The target is a bacterial DUF3850 domain-containing protein.

Target sequence: MHHKLKILPCYFKAVVAGDKRFEIRNNTDRGFQKGDTIAFEEIEKGLTRDTLTGNAVHAKITCVIDYNQFSNQVVFGFEVIEEFSNE

Starting minibinder sequence: SPKLDAFLAKAADPAFQRSVPRRLRPAMAALARAAREWRDNGLDEDEFFSMDYAVVVRNGRLVVEPEDQ

Here is the predicted structure of the unmutated complex.
């Protein structure tokens, strides 16, 4: 399955630099599983709406643990596949 | 904080620790540290378990911080 996740510039930079390789997300509606792909789409926060910057990074989920006995929150790890820019 | 206490007990359990994929163990440790701080500060445990978190390296250390956007 493929997921699109919005990401702020500071965390986008961390993913590209190798400083961010994990996410902690609610899994109720998404079904994050090992082997799924993610598009992290960089956004800029605005006063009235968020704007896509045109940068994205694609990743593959390498491991998932359902640790949360009280909700569907998961920790997953990912590896970057490819970085994109719509310039 | 019964939910935070239960999570911290689970995180310290050797059987659970062995079940965590090796790649995820640093993230789980960082989350347990955040949970302990949350409990020690008397913060709402239901809020802790409902948030999305960023897990990033800062100054050579893995940290967990709210990713609410």
């Amino acid at each position: 399955m493929h997921h699109k996740l919005k990401i702020l510039p500071c965390y986008f930079k961390a993913v590209v630099a190798g400083d961010k390789r994990f996410e902690i997300r609610n899994n109720t509606d998404r079904g994050f599983q090992k082997g799924d792909t993610i598009a992290f789409e960089e956004i800029e926060k605005g006063l009235t709406r968020d704007t896509l910057t045109g940068n994205a990074v694609h990743a593959k989920i390498t491991c998932v643990i359902d640790y949360n006995q009280f909700s569907n929150q998961v920790v997953f790890g990912f590896e970057v596949i490819e970085e994109f820019s719509n310039e | 904080s019964p939910k935070l206490d239960a999570f911290l007990a689970k995180a310290a359990d050797p059987a659970f620790q062995r079940s965590v994929p090796r790649r995820l163990r640093p993230a789980m440790a960082a989350l347990a540290r955040a949970a302990r701080e949350w409990r020690d500060n008397g913060l709402d445990e239901d809020e802790f378990f409902s948030m999305d978190y960023a897990v990033v390296v800062r100054n050579g250390r893995l940290v967990v911080e709210p990713e609410d956007q």

Every structure and outcome here comes from computation, and none from measurement.

Q: Is the candidate with binder mutations K3Q and F16L predicted to be worse at binding than the starting design?

A: Yes, it is worse, so the start remains the running best. Binder Lys3 originally rests on target Phe70, and binder Phe16 on target Ile65 and Tyr67. Shrinking both side chains may thin this hydrophobic cover, but the candidate cannot be placed reliably on the target.

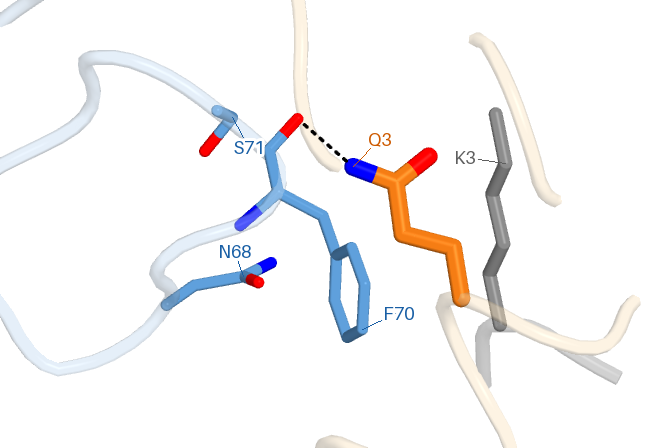
K3Q near target Asn68, Phe70 and Ser71, with the old side chain gray, the new one orange and target residues blue. Here and below, any dashes link polar atoms that lie close in one sampled model; the text counts only contacts that most of the models share.

Q: Do R23E and F48V compromise predicted binding?

A: They don't; they strengthen it greatly, and both are kept. Binder Arg23 forms a salt bridge with target Glu79, whereas the new glutamate hydrogen-bonds to target Thr62. Binder residue 48 only grazes target Gln73 either way. Elsewhere, the backbone of binder Pro66 gains a hydrogen bond to target Tyr11, while some packing against target Tyr67 and Phe70 goes. Neither mutation can be credited alone.

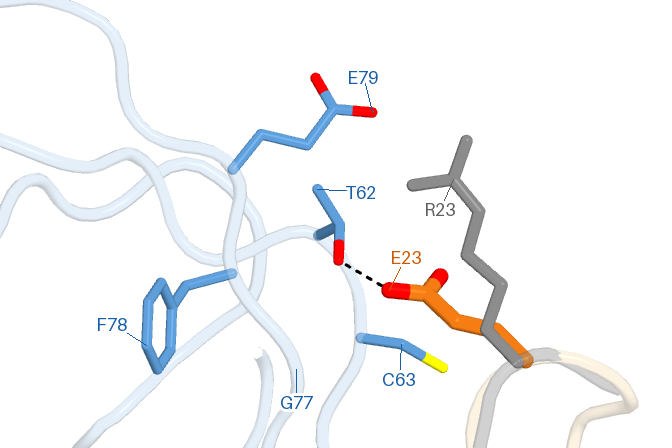
R23E beside target Thr62, Cys63 and Glu79.

Q: Is the candidate with Y53F and E67H expected to bind less or more avidly than the running best?

A: More avidly, and both mutations carry forward. Binder residue 53 keeps its backbone pairing and side-chain contact with target Ile24. Binder Glu67 has a salt bridge to target Arg25 but lies near the like charge of target Glu23. Histidine gives up that bridge and hydrogen-bonds to the target glutamate, plausibly turning repulsion into attraction.

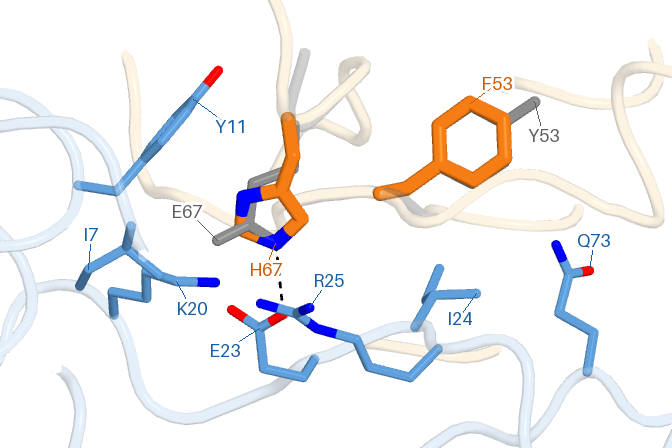
E67H and Y53F with target Tyr11, Glu23, Ile24 and Arg25.

Q: Are K3Q and F53Y harmful or helpful in the prediction?

A: Harmful, apparently, and they are dropped. Binder Gln3 still meets target Phe70, and the restored binder Tyr53 still pairs with target Ile24. Backbone hydrogen bonds from binder Val48 and Val57 to target Gln73 and Asp19 disappear, though the contacts at the mutated sites do not show why.

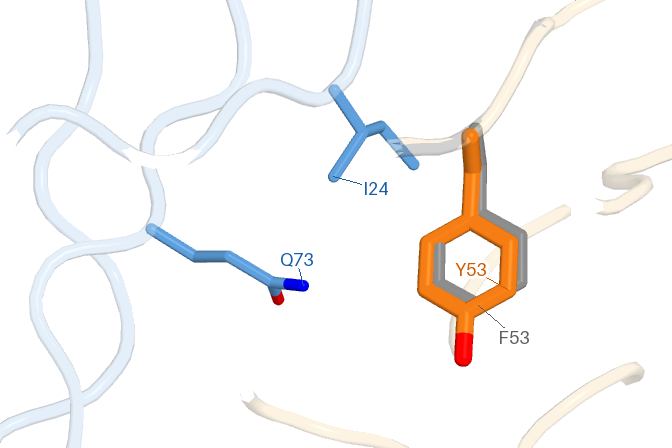
F53Y next to target Ile24 and Gln73.

Q: Is the candidate with V56T and L62P a worse binder in the model than the running best?

A: Yes, far worse, and no dependable complex emerges. In the running best, binder Val56 only skims the target around Tyr11 and Lys20, while binder Leu62 lies against target Phe22. Proline lacks a backbone amide hydrogen and may disrupt the binder's second strand.

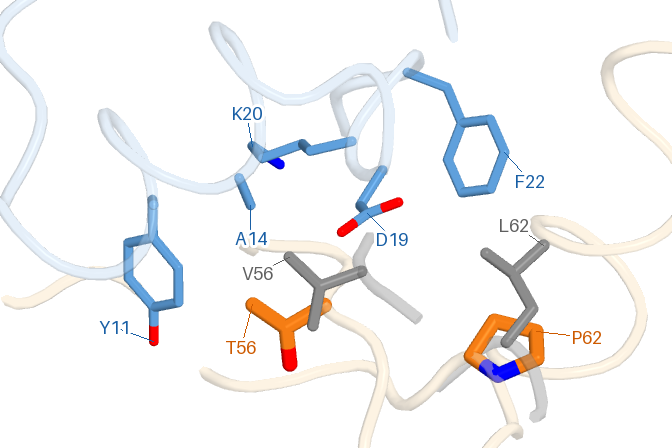
V56T and L62P with target Tyr11, Lys20 and Phe22.

Q: Would K3R and V56I be expected to compromise binding?

A: Yes, severely. Binder Arg3 keeps lysine's contact with target Phe70, and binder Ile56 presses on target Tyr11 and Ala14, which valine only brushes. Binder Ser50 loses its backbone hydrogen bond to target Asn26, but other packing is gained, so the contacts hardly explain so large a setback.

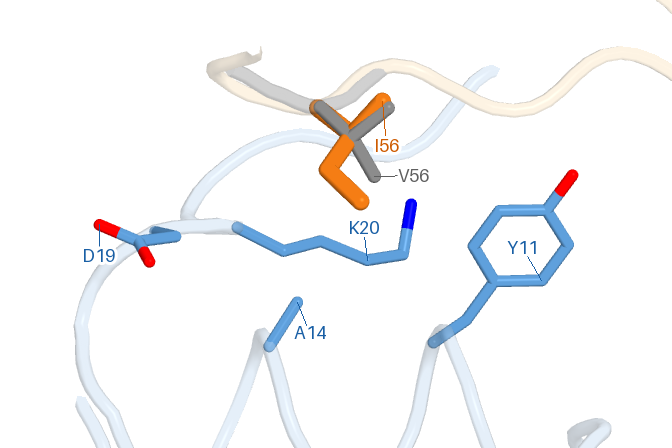
V56I among target Tyr11, Ala14, Asp19 and Lys20.

Q: With L31I and H67L, is modelled binding less or more avid?

A: Much less avid. Binder residue 31 keeps target Ile24 but exchanges target Tyr67 for Val75. Binder Leu67 leans on target Tyr11 and cannot make histidine's hydrogen bond to target Glu23. The binder's own Glu23 also loses its bond to target Thr62, so both polar and packing losses may contribute.

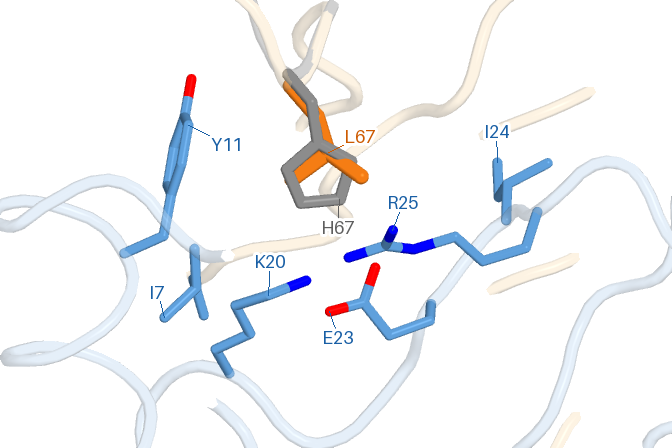
H67L near target Tyr11, Glu23 and Arg25.

Q: Do V64G and Q69L come out as harmful or helpful?

A: Very harmful, the prediction suggests, and the binder's position becomes uncertain. Before the change, binder Val64 sits against target Ile24, while binder Gln69 scarcely reaches target Leu8. Glycine removes a hydrophobic side chain and may also loosen the second strand, though its effect is not isolated.

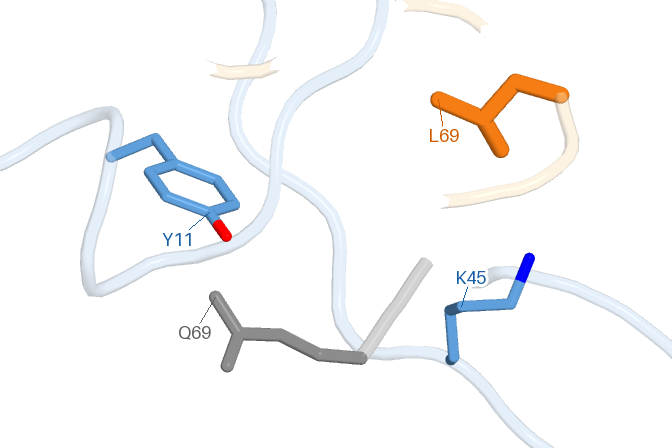
Q69L, overlaid on the earlier design's pose, with target Tyr11 and Lys45.

Q: Is the candidate with L24M and E65L predicted to bind worse than the running best?

A: No, it is about equivalent, and the running best stays. Binder Met24 occupies much the same patch as leucine, including target Phe22, Cys63, Ile65 and Phe76, suggesting room for either hydrophobic side chain. Binder Leu65 loses glutamate's hydrogen bond to target Tyr11. The bond to target Thr62 and some packing around target Ile65 also go, with no evident net cost.

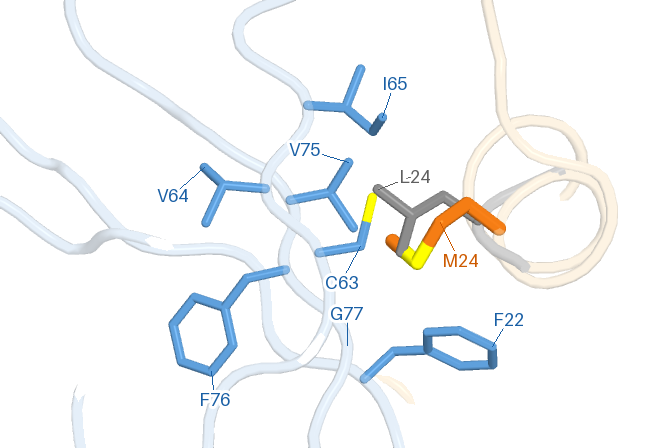
L24M against target Phe22, Cys63, Ile65 and Phe76.

Q: Do A54G and Q69S compromise computed binding?

A: Yes, badly. Binder Ala54 sets its methyl group against target Tyr11, whereas glycine merely brushes target Lys20. Binder Glu65 also stops packing against that tyrosine. Binder residue 69 stays marginal, shifting from target Leu8 to Lys45. A less covered tyrosine and a floppier first strand could account for the loss.

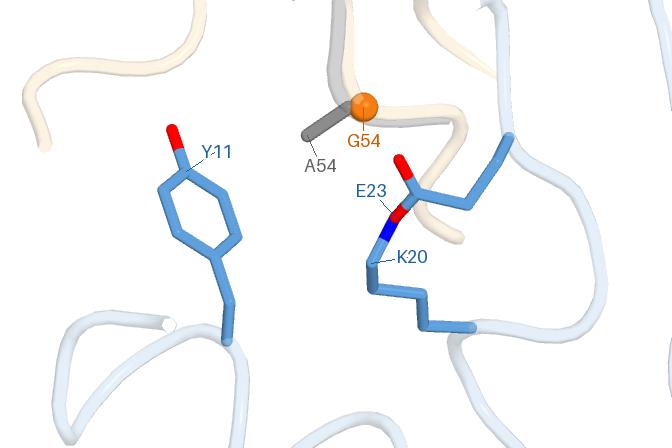
A54G beside target Tyr11, Lys20 and Glu23.

Q: Should the candidate with F49N and E65Y bind less or more avidly, according to the model?

A: Far less avidly, with no trustworthy bound arrangement. Binder Phe49 normally contacts target Asn68 and bonds through its backbone to target Ser71, while binder Glu65 hydrogen-bonds to target Tyr11. Removing one ring could cost packing, and adding another could cause crowding.

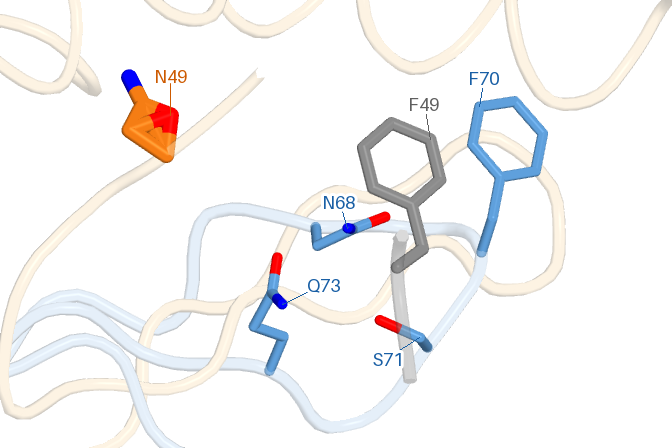
F49N, superimposed on the earlier design's pose, near target Asn68, Phe70 and Ser71.

Q: Are M51L and E65T harmful or helpful to predicted binding?

A: Harmful, it seems. Binder Leu51 retains the backbone hydrogen bond to target Gln73. Binder Thr65 still touches target Tyr11 but no longer hydrogen-bonds to it. That bond also vanishes in the Leu65 candidate without net harm, so the reshuffling of backbone bonds, including losses at target Asn26 and Asp19, may matter too.

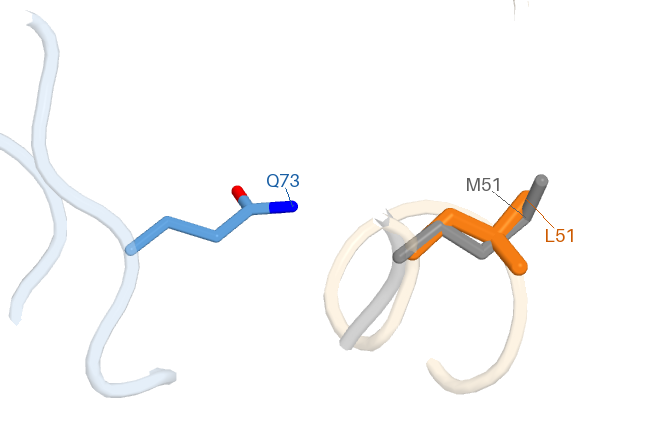
M51L alongside target Gln73.

Q: Is the candidate with A6I and R36E expected to be worse at binding than the running best?

A: No, it is better, and both mutations are adopted. Binder Ile6 meets target Phe70 as alanine does, perhaps covering more of the ring. Binder residue 36 has no lasting target contact as arginine or glutamate, so any effect of the charge reversal is presumably indirect.

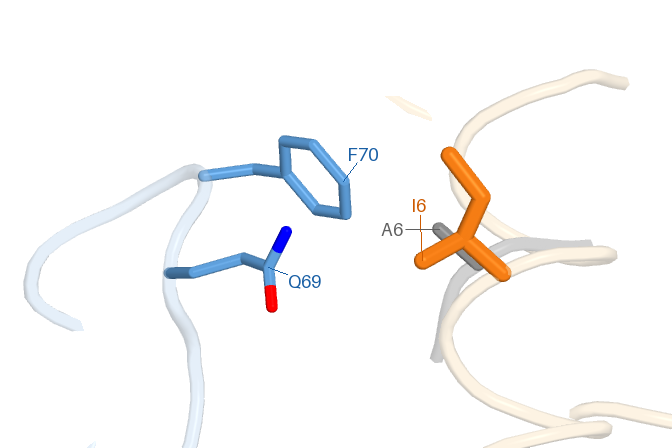
A6I with target Gln69 and Phe70.

Q: Do L31M and S50I compromise binding in the model?

A: Yes, greatly. Binder Met31 keeps leucine's contact with target Ile24 but loses target Tyr67. Binder Ser50 makes a backbone hydrogen bond to target Asn26, while isoleucine finds no stable partner. Its branched bulk may shift the approach to the first strand, where binder Val55 loses contacts with target Lys20 and Glu23.

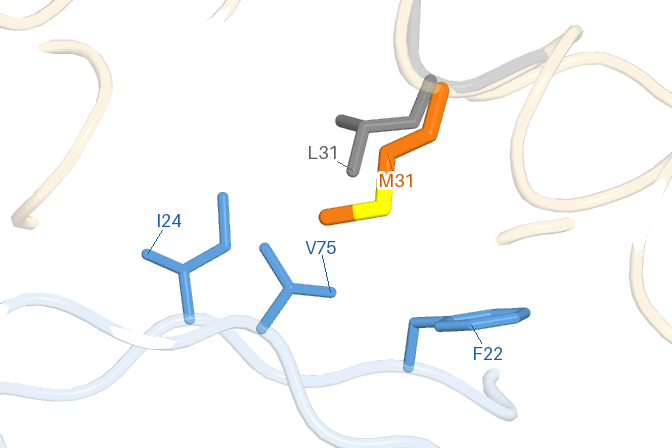
L31M near target Phe22, Ile24 and Val75, with the old binder overlaid on the new pose.

Q: Paired instead with V57A, does L31M make predicted binding less or more avid?

A: About equally avid, so the running best is unchanged. Binder Met31 now reaches both target Ile24 and Tyr67. Binder Ala57 pairs its backbone with target Asp19, which valine only grazes. This points toward S50I as the previous candidate's problem, although binder Ser50 loses its bond to target Asn26 here too, so that loss alone is no explanation.

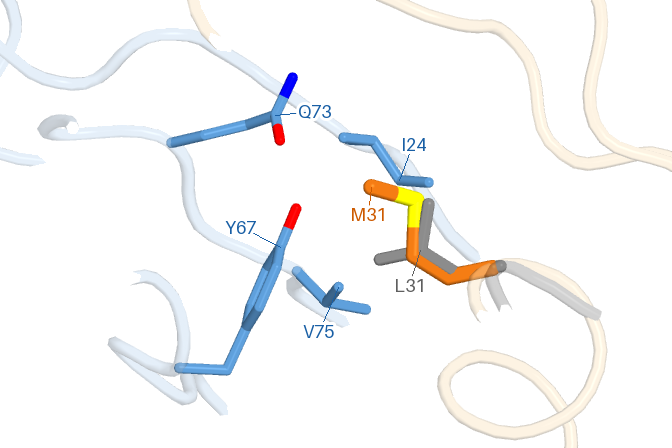
L31M among target Ile24, Tyr67 and Val75.

Q: Is combining S50I with M51A harmful or helpful?

A: Very harmful, by the prediction, which cannot settle on a complex. Binder Ser50 and Met51 ordinarily make backbone hydrogen bonds to target Asn26 and Gln73. The new side chains may reshape this junction of helix and loop, consistent with the suspicion about binder Ile50.

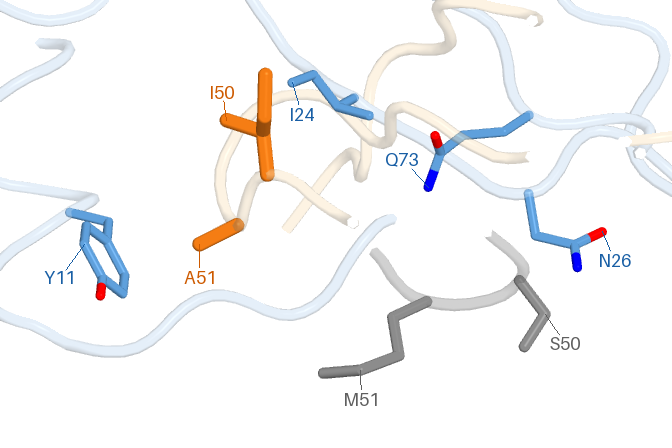
M51A and S50I, placed on the earlier design's pose, with target Asn26 and Gln73.

Q: Does the model make the candidate with F49T and V55Q a worse binder than the running best?

A: Yes, much worse, and its placement is unreliable. Binder Phe49 lies against target Asn68 and Phe70, and binder Val55 against target Phe22, Glu23 and Ile24. Both replacements are more polar and probably suit the greasy parts of these surfaces poorly.

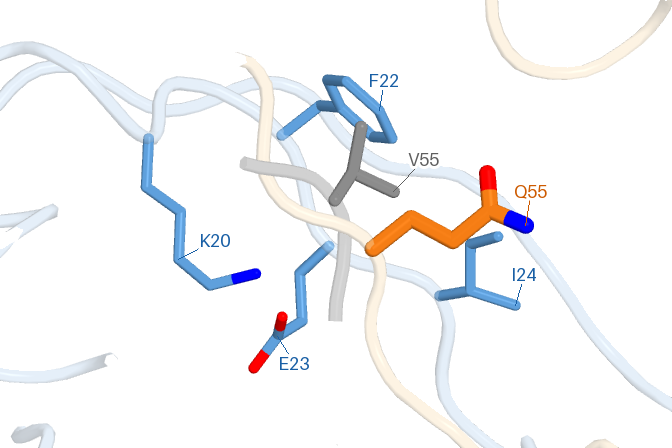
V55Q beside target Lys20, Phe22, Glu23 and Ile24.

Q: Are P21I and L31Y predicted to compromise binding?

A: Yes, heavily, leaving no credible bound structure. Binder Pro21 sits in a loop against target Cys63 and Ile65, and binder Leu31 touches target Ile24 and Tyr67. Losing proline may relax the loop, and tyrosine may be too bulky for leucine's place.

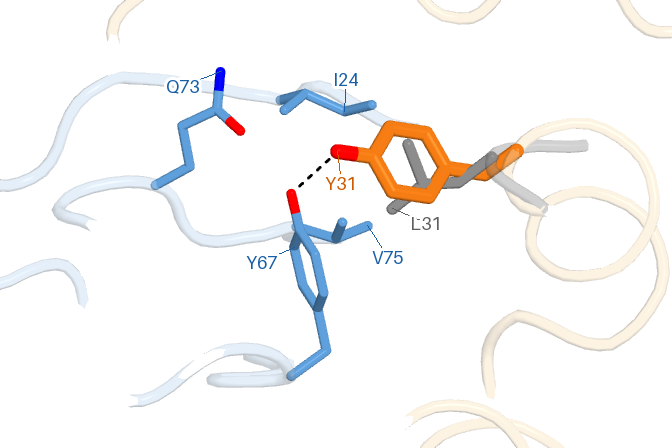
L31Y with target Ile24, Tyr67, Gln73 and Val75.

Q: Which design comes out best overall?

A: The one carrying R23E, F48V, Y53F, E67H, A6I and R36E. It is predicted to bind far better than the start, and its interface is modelled with confidence.

Its sequence: SPKLDIFLAKAADPAFQRSVPRELRPAMAALARAAEEWRDNGLDEDEVFSMDFAVVVRNGRLVVEPHDQ

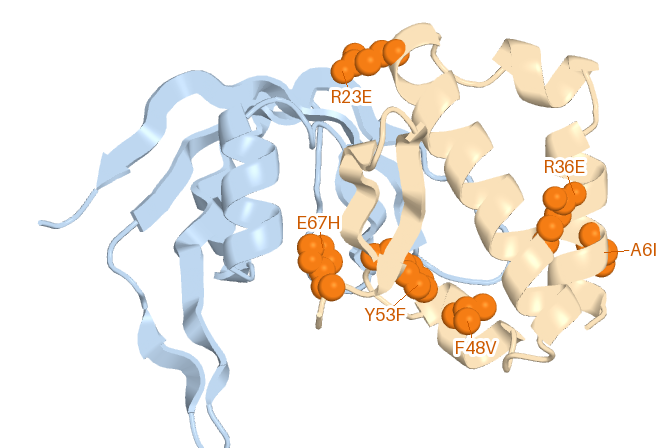
The whole final complex, with the target pale blue, the binder pale orange and side chains that differ from the start as orange spheres.

Q: What does this target want from a binder?

A: The predictions favor hydrophobic cover for target Phe22, Ile24, Ile65 and Tyr67, supplied by binder Phe7, Phe16, Pro21, Leu24, Met28, Leu31, Val55, Leu62 and Val64. Methionine can be tolerated at binder position 24 or 31. Binder Lys3, Ile6 and Phe49 cover target Phe70, binder Phe53 pairs its backbone with target Ile24, and binder Ala54 meets target Tyr11.

Among polar contacts, they favor binder glutamate at 23 facing target Thr62 and binder histidine at 67 facing target Glu23. Binder Asp52, never varied, keeps a salt bridge to target Arg25.

They disfavor glycine or proline in the binder's strands, polar replacements at its positions 49 and 55, isoleucine at 50 or 56, isoleucine or tyrosine at 31, and leucine at 67. Because the mutations come in pairs, each single-position preference remains an inference.